Antibody Variants Against a Bacterial P-II Nitrogen Regulator

A histidine in a loop just beyond a helix marks one end of the site considered here, on a bacterial P-II family nitrogen regulator. The helix offers a mixture of charged, amide and aliphatic side chains, and the binder is an antibody Fv. All structures and effects described here are computed, and none comes from a measurement.

Target sequence: MKKIEAIVKPSKLEAIKEALVLAEIPCMTISAVKGAGLQRGFTEVYRGTERKLNLLNKVKIECVVSDDNLEKAIDIIVNNAHTGEIGDGKIFVYDVADAIRIRTKERGPQAIR

Starting antibody: VH: QVQLQESGPGLVKPSQTLSLTCSFSGFSLATSGYDVGWIRQPSGKGLEWLAHIYSNDEKEYNPSLKSRLTISKDTSKNQVSLKITSVTAADTAVYFCARNVSLRFNYQSWGQGTLVTVSS VL: DIQMTQSTSSLSASVGDRVTITCRASQSISQKLNWYQQKPGKAVKLLIYWADVLQSGVPSRFSGSGSGTDYTLTISSLQQEDFATYFCQQYNSLPVTFGQGTKLEIK

A model of the two together, with the target as the first chain:
């Protein structure tokens, strides 16, 4: 089992959601977040200028998927989030040791279905 | 709008080298992260995958044609090229370039295709 | 190489019909399959990827299904603009391979 954490532009959320639902990967947690990145427009290079750090509105999409669905889920997110411009975001993938469905106490892959 | 356009010689003699170019508008090959593939279709036949060049300049070739194929990228001209050496009549086809953005071979945008005839 | 077979080369149907086009792989491809639409004089269009994921901008009357070696493209209510040739394509292993196509004609 893997956890996907995708940080994407807010404008891309609906397309990603629709595609994941159609692919039968509907279980996700979505949060509005602010992301830090390199800001264009350094003030002065002569002074060893640091880039101004601005927080940008982003959306975080989290889902736990089976190993078999990992590549599919990643491809769906990339295909629907990519513009080719700075700020398209990133996907992080984490190992998940176990999952437990609270209602049934099912463990592992059965708990994320 | 992202557009791809193939260009080629139209007619090539047997044993010569066929050179094809895919030109792009609406994005930069240098910065966009797009991959590019070449696919051909002989008249009245199915599609045959030829080669793929990744945004990081790694390359994949159809093994049945690998010894005759060279794919390359010229980011200063915003172009991808394909060369096929020692052509025969079997190389007569419509040639397409296509791009993808996903991590897999899912070609989202294709050119219109260019016909190449190999004939004496 | 993985061979992709579309057993039907031509299919006749009427506007409004439900149409199913099939594709079989010579070995399991684990849903790593695309569907494309080709019309004369037009660029090839990606419809479905990962066997069942609808490409952005493609009408919802298109759907894909299948697993293992057997895959289908379904058009739930055929429209005038859907008369075209349809190709499946696998990407489970290199080389990438295509089916020979199914031409969908108006009856």
């Amino acid at each position: 089992m893997k956890k996907i954490e995708a940080i994407v532009k807010p404008s891309k959320l609906e397309a990603i959601k629709e595609a994941l639902v159609l692919a039968e990967i509907p279980c996700m947690t979505i949060s509005a977040v602010k992301g830090a990145g390199l800001q264009r427009g350094f003030t002065e290079v002569y002074r060893g200028t640091e880039r101004k750090l601005n927080l940008l509105n982003k959306v975080k999409i989290e889902c736990v998927v089976s190993d078999d669905n990992l590549e599919k889920a990643i491809d769906i997110i990339v295909n629907n989030a990519h513009t080719g411009e700075i700020g398209d975001g990133k996907i992080f993938v984490y190992d998940v040791a176990d999952a437990i469905r609270i209602r049934t106490k099912e463990r592992g892959p059965q708990a994320i279905r | 709008q992202v557009q791809l356009q193939e260009s080629g010689p139209g007619l090539v003699k047997p044993s010569q080298t066929l050179s094809l170019t895919c030109s792009f508008s609406g994005f930069s090959l240098a910065t966009s992260g797009y991959d590019v593939g070449w696919i051909r279709q002989p008249s009245g036949k199915g599609l045959e995958w030829l080669a793929h060049i990744y945004s990081n300049d790694e390359k994949e070739y159809n093994p049945s044609l690998k010894s005759r194929l060279t794919i390359s990228k010229d980011t200063s001209k915003n172009q991808v090229s394909l060369k096929i050496t020692s052509v025969t009549a079997a190389d007569t086809a419509v040639y397409f370039c296509a791009r993808n953005v996903s991590l897999r071979f899912n070609y989202q945008s294709w050119g219109q295709g260019t016909l190449v005839t190999v004939s004496s | 190489d993985i061979q992709m077979t579309q057993s039907t080369s031509s299919l006749s149907a009427s506007v409004g019909d439900r149409v199913t086009i099939t594709c079989r792989a010579s070995q399991s491809i684990s849903q790593k399959l695309n569907w494309y639409q080709q019309k004369p004089g037009k660029a090839v269009k990606l419809l479905i990827y990962w066997a069942d994921v609808l490409q952005s901008g493609v009408p919802s009357r298109f759907s894909g299904s299948g697993s293992g070696t057997d895959y289908t493209l379904t058009i739930s209510s055929l429209q005038q603009e859907d008369f075209a040739t349809y190709f499946c394509q696998q990407y489970n292993s290199l080389p990438v391979t295509f089916g020979q196509g199914t031409k969908l004609e108006i009856k």

Residues are numbered sequentially along each chain. Each trial is compared with the parent sequence, the best design up to that point.

Trial 1 makes the light-chain framework replacement Y49->H, and predicted binding is reduced. The tyrosine lies against target I76 and N79 and hydrogen-bonds to N79 and N80. Histidine keeps only the packing against N79, probably because its smaller ring cannot reach as far.

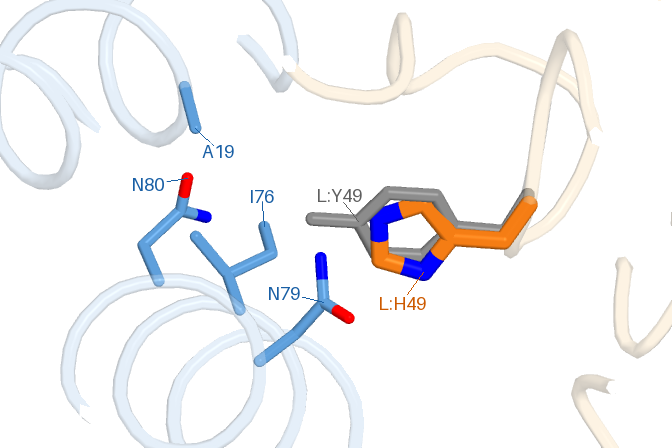
Light-chain Y49->H beside target I76, N79 and N80, with the old side chain gray, the new one orange and target residues blue. Here and below, any dashes link polar atoms that lie close in one sampled model; the text goes by what most predictions agree on, which may be fewer bonds.

Trial 2, heavy-chain L103->F in CDR-H3, leaves predicted binding essentially unchanged. Leucine rests on target I74 and makes a backbone hydrogen bond to D75, whereas phenylalanine only grazes D75. New packing of light-chain W50 against that aspartate may offset the loss. The parent sequence keeps leucine.

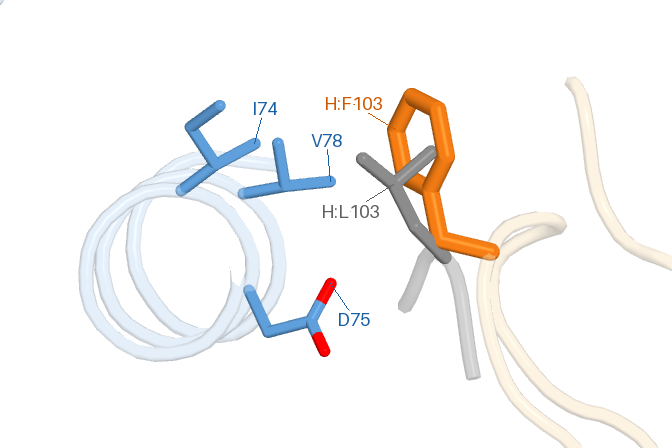
Heavy-chain L103->F beside target I74, D75 and V78.

In trial 3, light-chain Y49->N greatly reduces predicted binding. The antibody can no longer be placed reliably on the target, so its new contacts are unknown. Together with the histidine result, this suggests that the position needs tyrosine's long aromatic side chain.

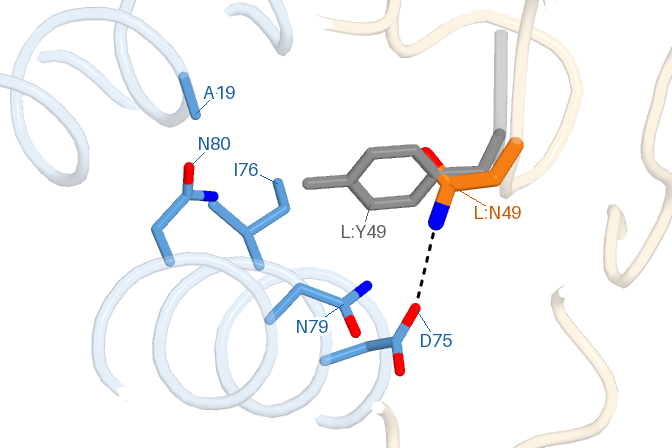
Light-chain Y49->N with target I76, N79 and N80.

Trial 4 combines heavy-chain G33->D/V101->I, and predicted binding is reduced. Isoleucine packs against target H82 as valine does. Position 33 gains a backbone hydrogen bond to H82 while heavy-chain S32 loses its own, and heavy-chain Y34 bonds to the target T83 backbone. These contacts do not explain the decline, and neither replacement can be blamed alone.

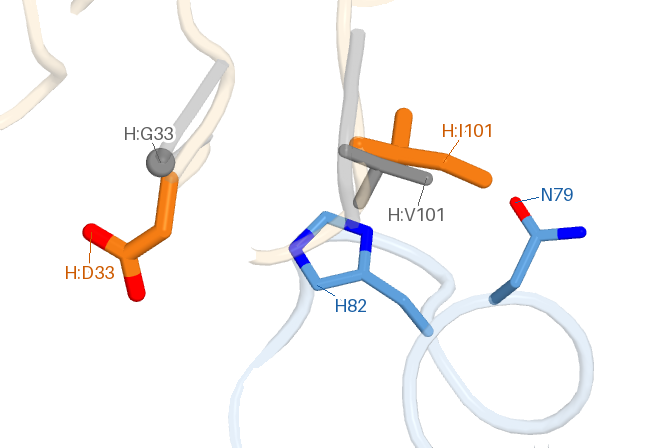
Heavy-chain G33->D/V101->I near target N79 and H82.

With heavy-chain S102->D in trial 5, predicted binding is reduced. This CDR-H3 position has only marginal contact before and after, but its neighbors change: R104 gains packing on target E71 and a salt bridge to D75, while L103 loses its backbone bond to D75. A carboxylate near this acidic surface may push the loop into a less favorable arrangement.

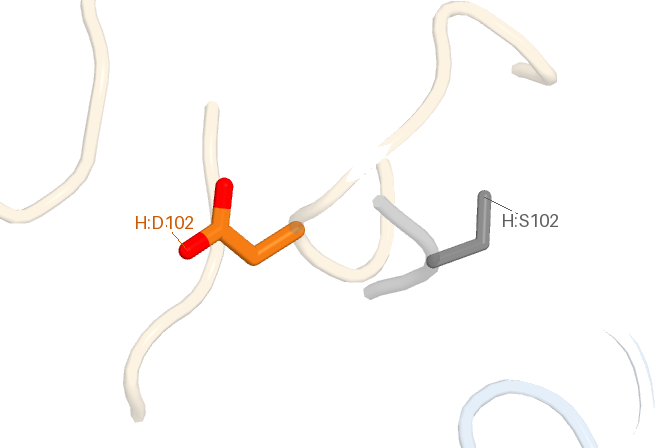
Heavy-chain S102->D, with the old binder laid onto the new pose and no target residue close enough to draw.

Trial 6 tests heavy-chain R104->S, and predicted binding is improved. Despite its complementary charge, the CDR-H3 arginine hardly engages target E71 and D75. Serine hydrogen-bonds to D75, and light-chain W50 gains packing against the same residue. A smaller side chain plausibly lets the surfaces fit more closely. This variant becomes the parent sequence.

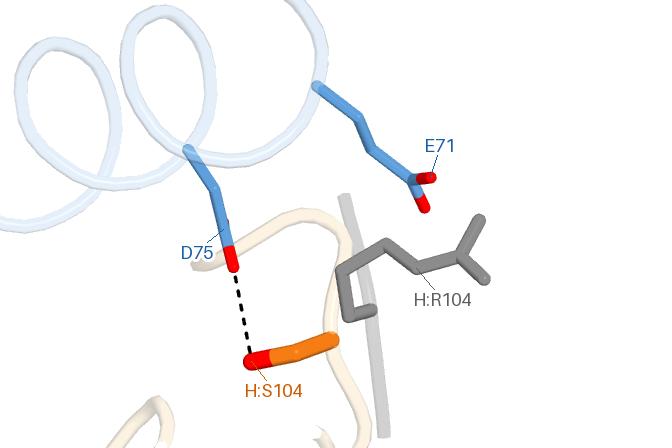
Heavy-chain R104->S beside target E71 and D75.

Heavy-chain S102->G, in trial 7, improves predicted binding and is carried forward. In the parent sequence the serine packs against target N79, while glycine only brushes D75, V78 and N79. Heavy-chain N106 gains a hydrogen bond to target N79 as light-chain Y49 and Q55 lose theirs. The exchange is no obvious gain, so the benefit may come from glycine's small size or backbone freedom.

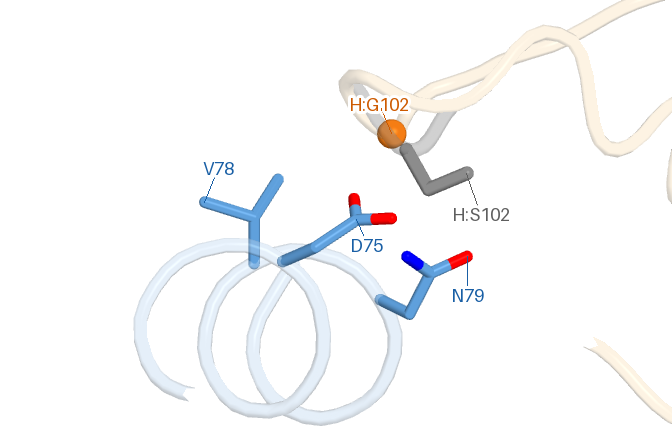
Heavy-chain S102->G beside target D75, V78 and N79.

Trial 8 pairs heavy-chain T31->V/V101->L, and predicted binding is sharply reduced. Position 31 stays peripheral, now skimming target E85 as well as G84, and leucine maintains the packing on H82. Light-chain Y49 loses its hydrogen bond to target N80, which may contribute but scarcely explains so large an effect.

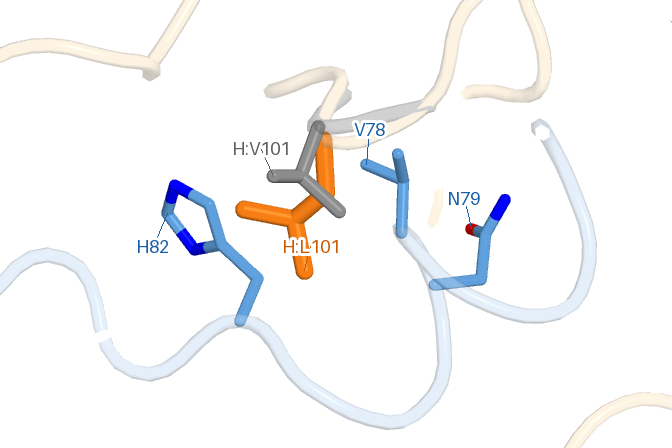
Heavy-chain V101->L near target V78, N79 and H82.

In trial 9, heavy-chain S32->T/light-chain D52->V improves predicted binding. The CDR-H1 threonine keeps the backbone bond to target H82 and adds packing on G84. In CDR-L2, valine gives up a salt bridge to target K72 for faint contact with L22 and A23. Light-chain Q31 now hydrogen-bonds to that lysine, light-chain V53 meets target A19, and heavy-chain L103 meets target V78, although heavy-chain N106 loses its bond to N79. Broader nonpolar contact may outweigh the polar losses. Both replacements enter the parent sequence, with their separate contributions unknown.

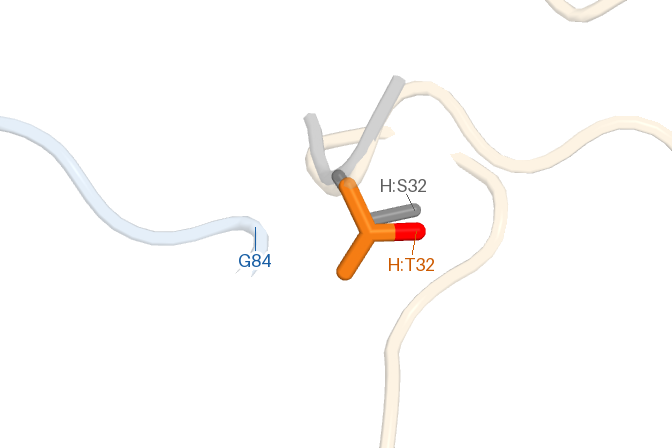
Heavy-chain S32->T beside target G84.

Trial 10 introduces light-chain Q31->D in CDR-L1, with predicted binding about the same. The hydrogen bond to target K72 becomes a salt bridge, whose attraction may be canceled by the cost of stripping water from the charges. Glutamine stays.

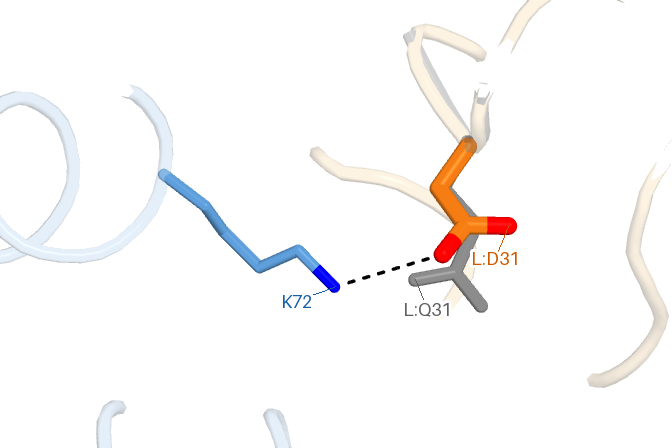
Light-chain Q31->D beside target K72.

Light-chain V52->N/V53->W, in trial 11, greatly reduces predicted binding and yields no dependable model of the complex. The valines face a nonpolar target patch formed by A19, L22, A23 and I76. A polar amide, a bulky indole or both may fit it poorly.

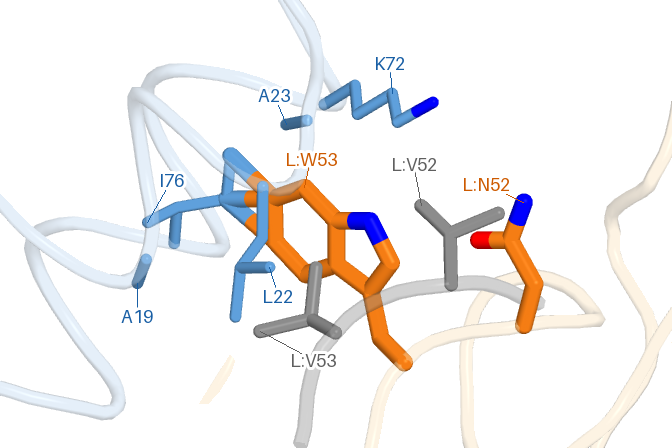
Light-chain V52->N/V53->W with target A19, L22, A23 and I76.

Trial 12 makes heavy-chain N106->D in CDR-H3, and predicted binding is reduced. The asparagine is only loosely in touch with target D75 and N79. Aspartate forms a hydrogen bond to N79 but brings its negative charge close to D75, and the repulsion probably costs more than the bond returns.

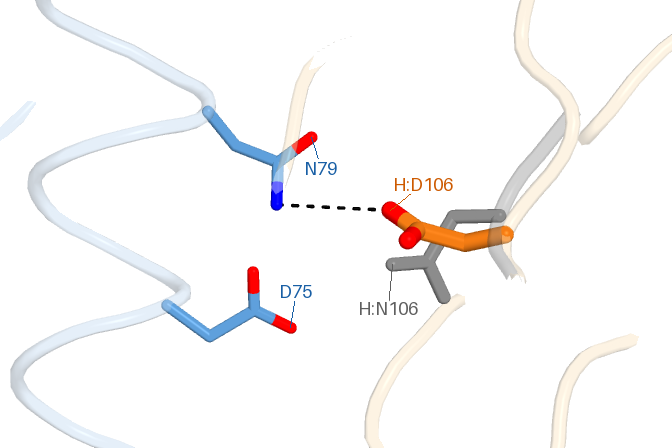
Heavy-chain N106->D beside target D75 and N79.

After heavy-chain T32->G/S104->G in trial 13, predicted binding is improved, and both replacements are kept. Position 32 loses its packing on target G84 but retains the backbone bond to H82, while position 104 gives up its hydrogen bond to D75. The gains lie elsewhere in the heavy chain: Y34 bonds to the target T83 backbone, L103 packs against D75, and N106 bonds to N79 again. One or both glycines may let neighboring residues settle against the target.

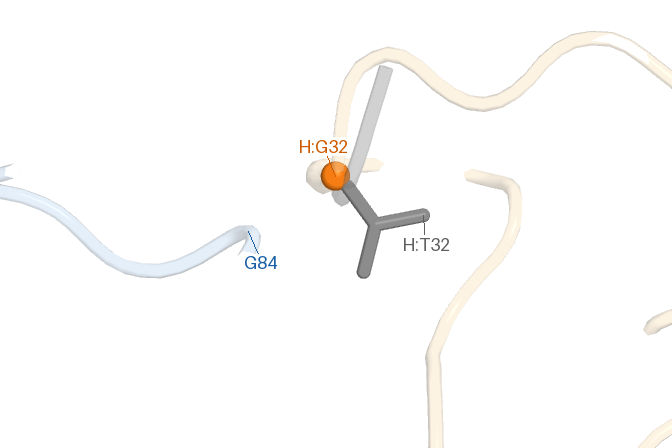
Heavy-chain T32->G beside target G84.

Trial 14, light-chain W50->Q, reduces predicted binding severely. The CDR-L2 tryptophan spreads across target E71, K72 and D75 and hydrogen-bonds to D75. With glutamine, no trustworthy bound arrangement emerges. An amide can also donate a hydrogen bond, so the broad ring is probably what is missed.

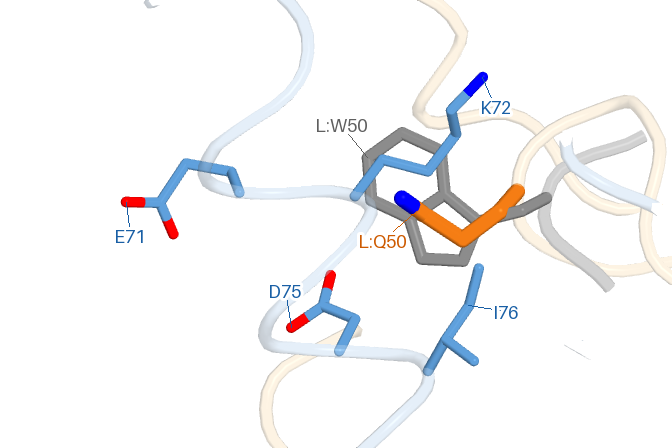
Light-chain W50->Q with target E71, K72 and D75.

In trial 15, light-chain Y91->N leaves predicted binding effectively unchanged and is not adopted. The CDR-L3 tyrosine only just reaches target D75, and asparagine makes no consistent contact, so there appears to be little to lose.

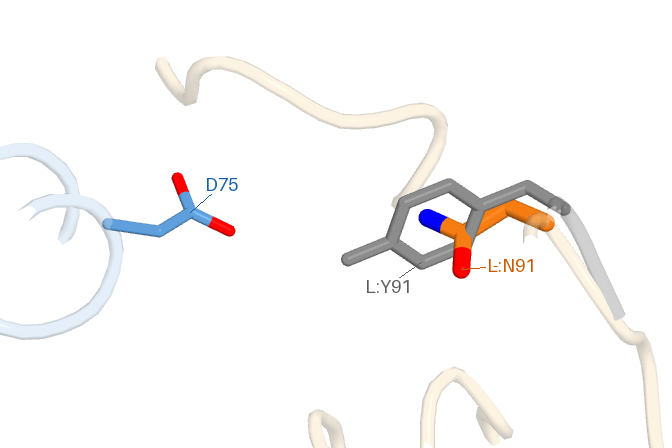
Light-chain Y91->N near target D75.

Trial 16 joins heavy-chain T31->N/light-chain W50->Y, and predicted binding is greatly reduced. Position 31 remains at the fringe, near target G84 and now E85. Tyrosine keeps the packing on target K72 but loses the contacts with E71 and D75, and heavy-chain G32 loses its backbone bond to H82. Trial 14 makes loss of the tryptophan the likelier cause, although position 31 may contribute.

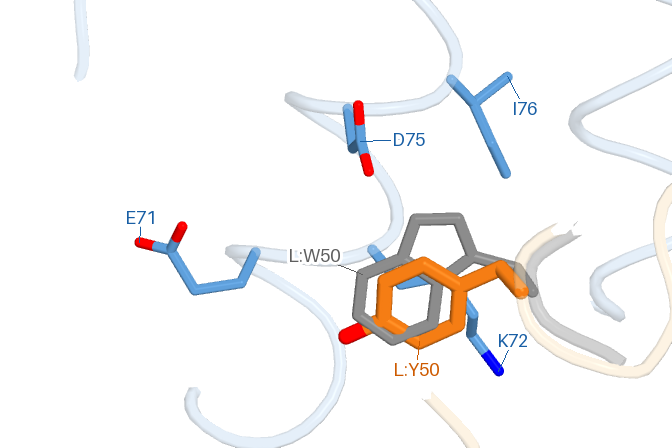
Light-chain W50->Y with target E71, K72 and D75.

The best design overall comes from trial 13. Relative to the start it carries heavy-chain S32->G/S102->G/R104->G and light-chain D52->V. Its predicted binding is greatly improved, and its interface is modelled with confidence.

Final antibody: VH: QVQLQESGPGLVKPSQTLSLTCSFSGFSLATGGYDVGWIRQPSGKGLEWLAHIYSNDEKEYNPSLKSRLTISKDTSKNQVSLKITSVTAADTAVYFCARNVGLGFNYQSWGQGTLVTVSS VL: DIQMTQSTSSLSASVGDRVTITCRASQSISQKLNWYQQKPGKAVKLLIYWAVVLQSGVPSRFSGSGSGTDYTLTISSLQQEDFATYFCQQYNSLPVTFGQGTKLEIK

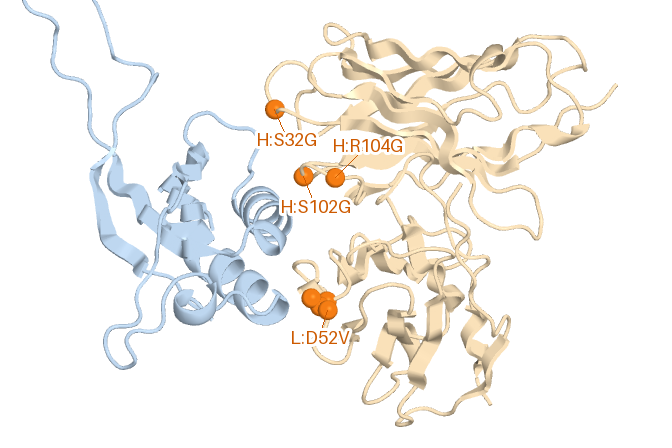
The whole final complex, with the target pale blue, the binder pale orange and side chains that differ from the start as orange spheres.

Against this target, the predictions favor large aromatic light-chain residues along the helix: W50 across target E71, K72 and D75, and Y49 against N79 and N80. Beside them, compact nonpolar light-chain V52 and V53 suit target A19, A23 and I76. Light-chain K32 pairs with target E71, and either glutamine or aspartate at light-chain 31 serves target K72.

In the heavy chain, the favored design holds target H82 with Y34, V101 and the backbone of position 32. Small residues at 102 and 104, glycines in the best variant, flank a hydrophobic residue at 103, while the neutral amides N106 and Q108 bond to target N79. The predictions argue against shrinking light-chain Y49 or W50 and against aspartate at heavy-chain 102 or 106. With less certainty, because these were tested only in pairs, they also disfavor enlarging heavy-chain V101 and putting polar or bulky residues in place of light-chain V52 and V53.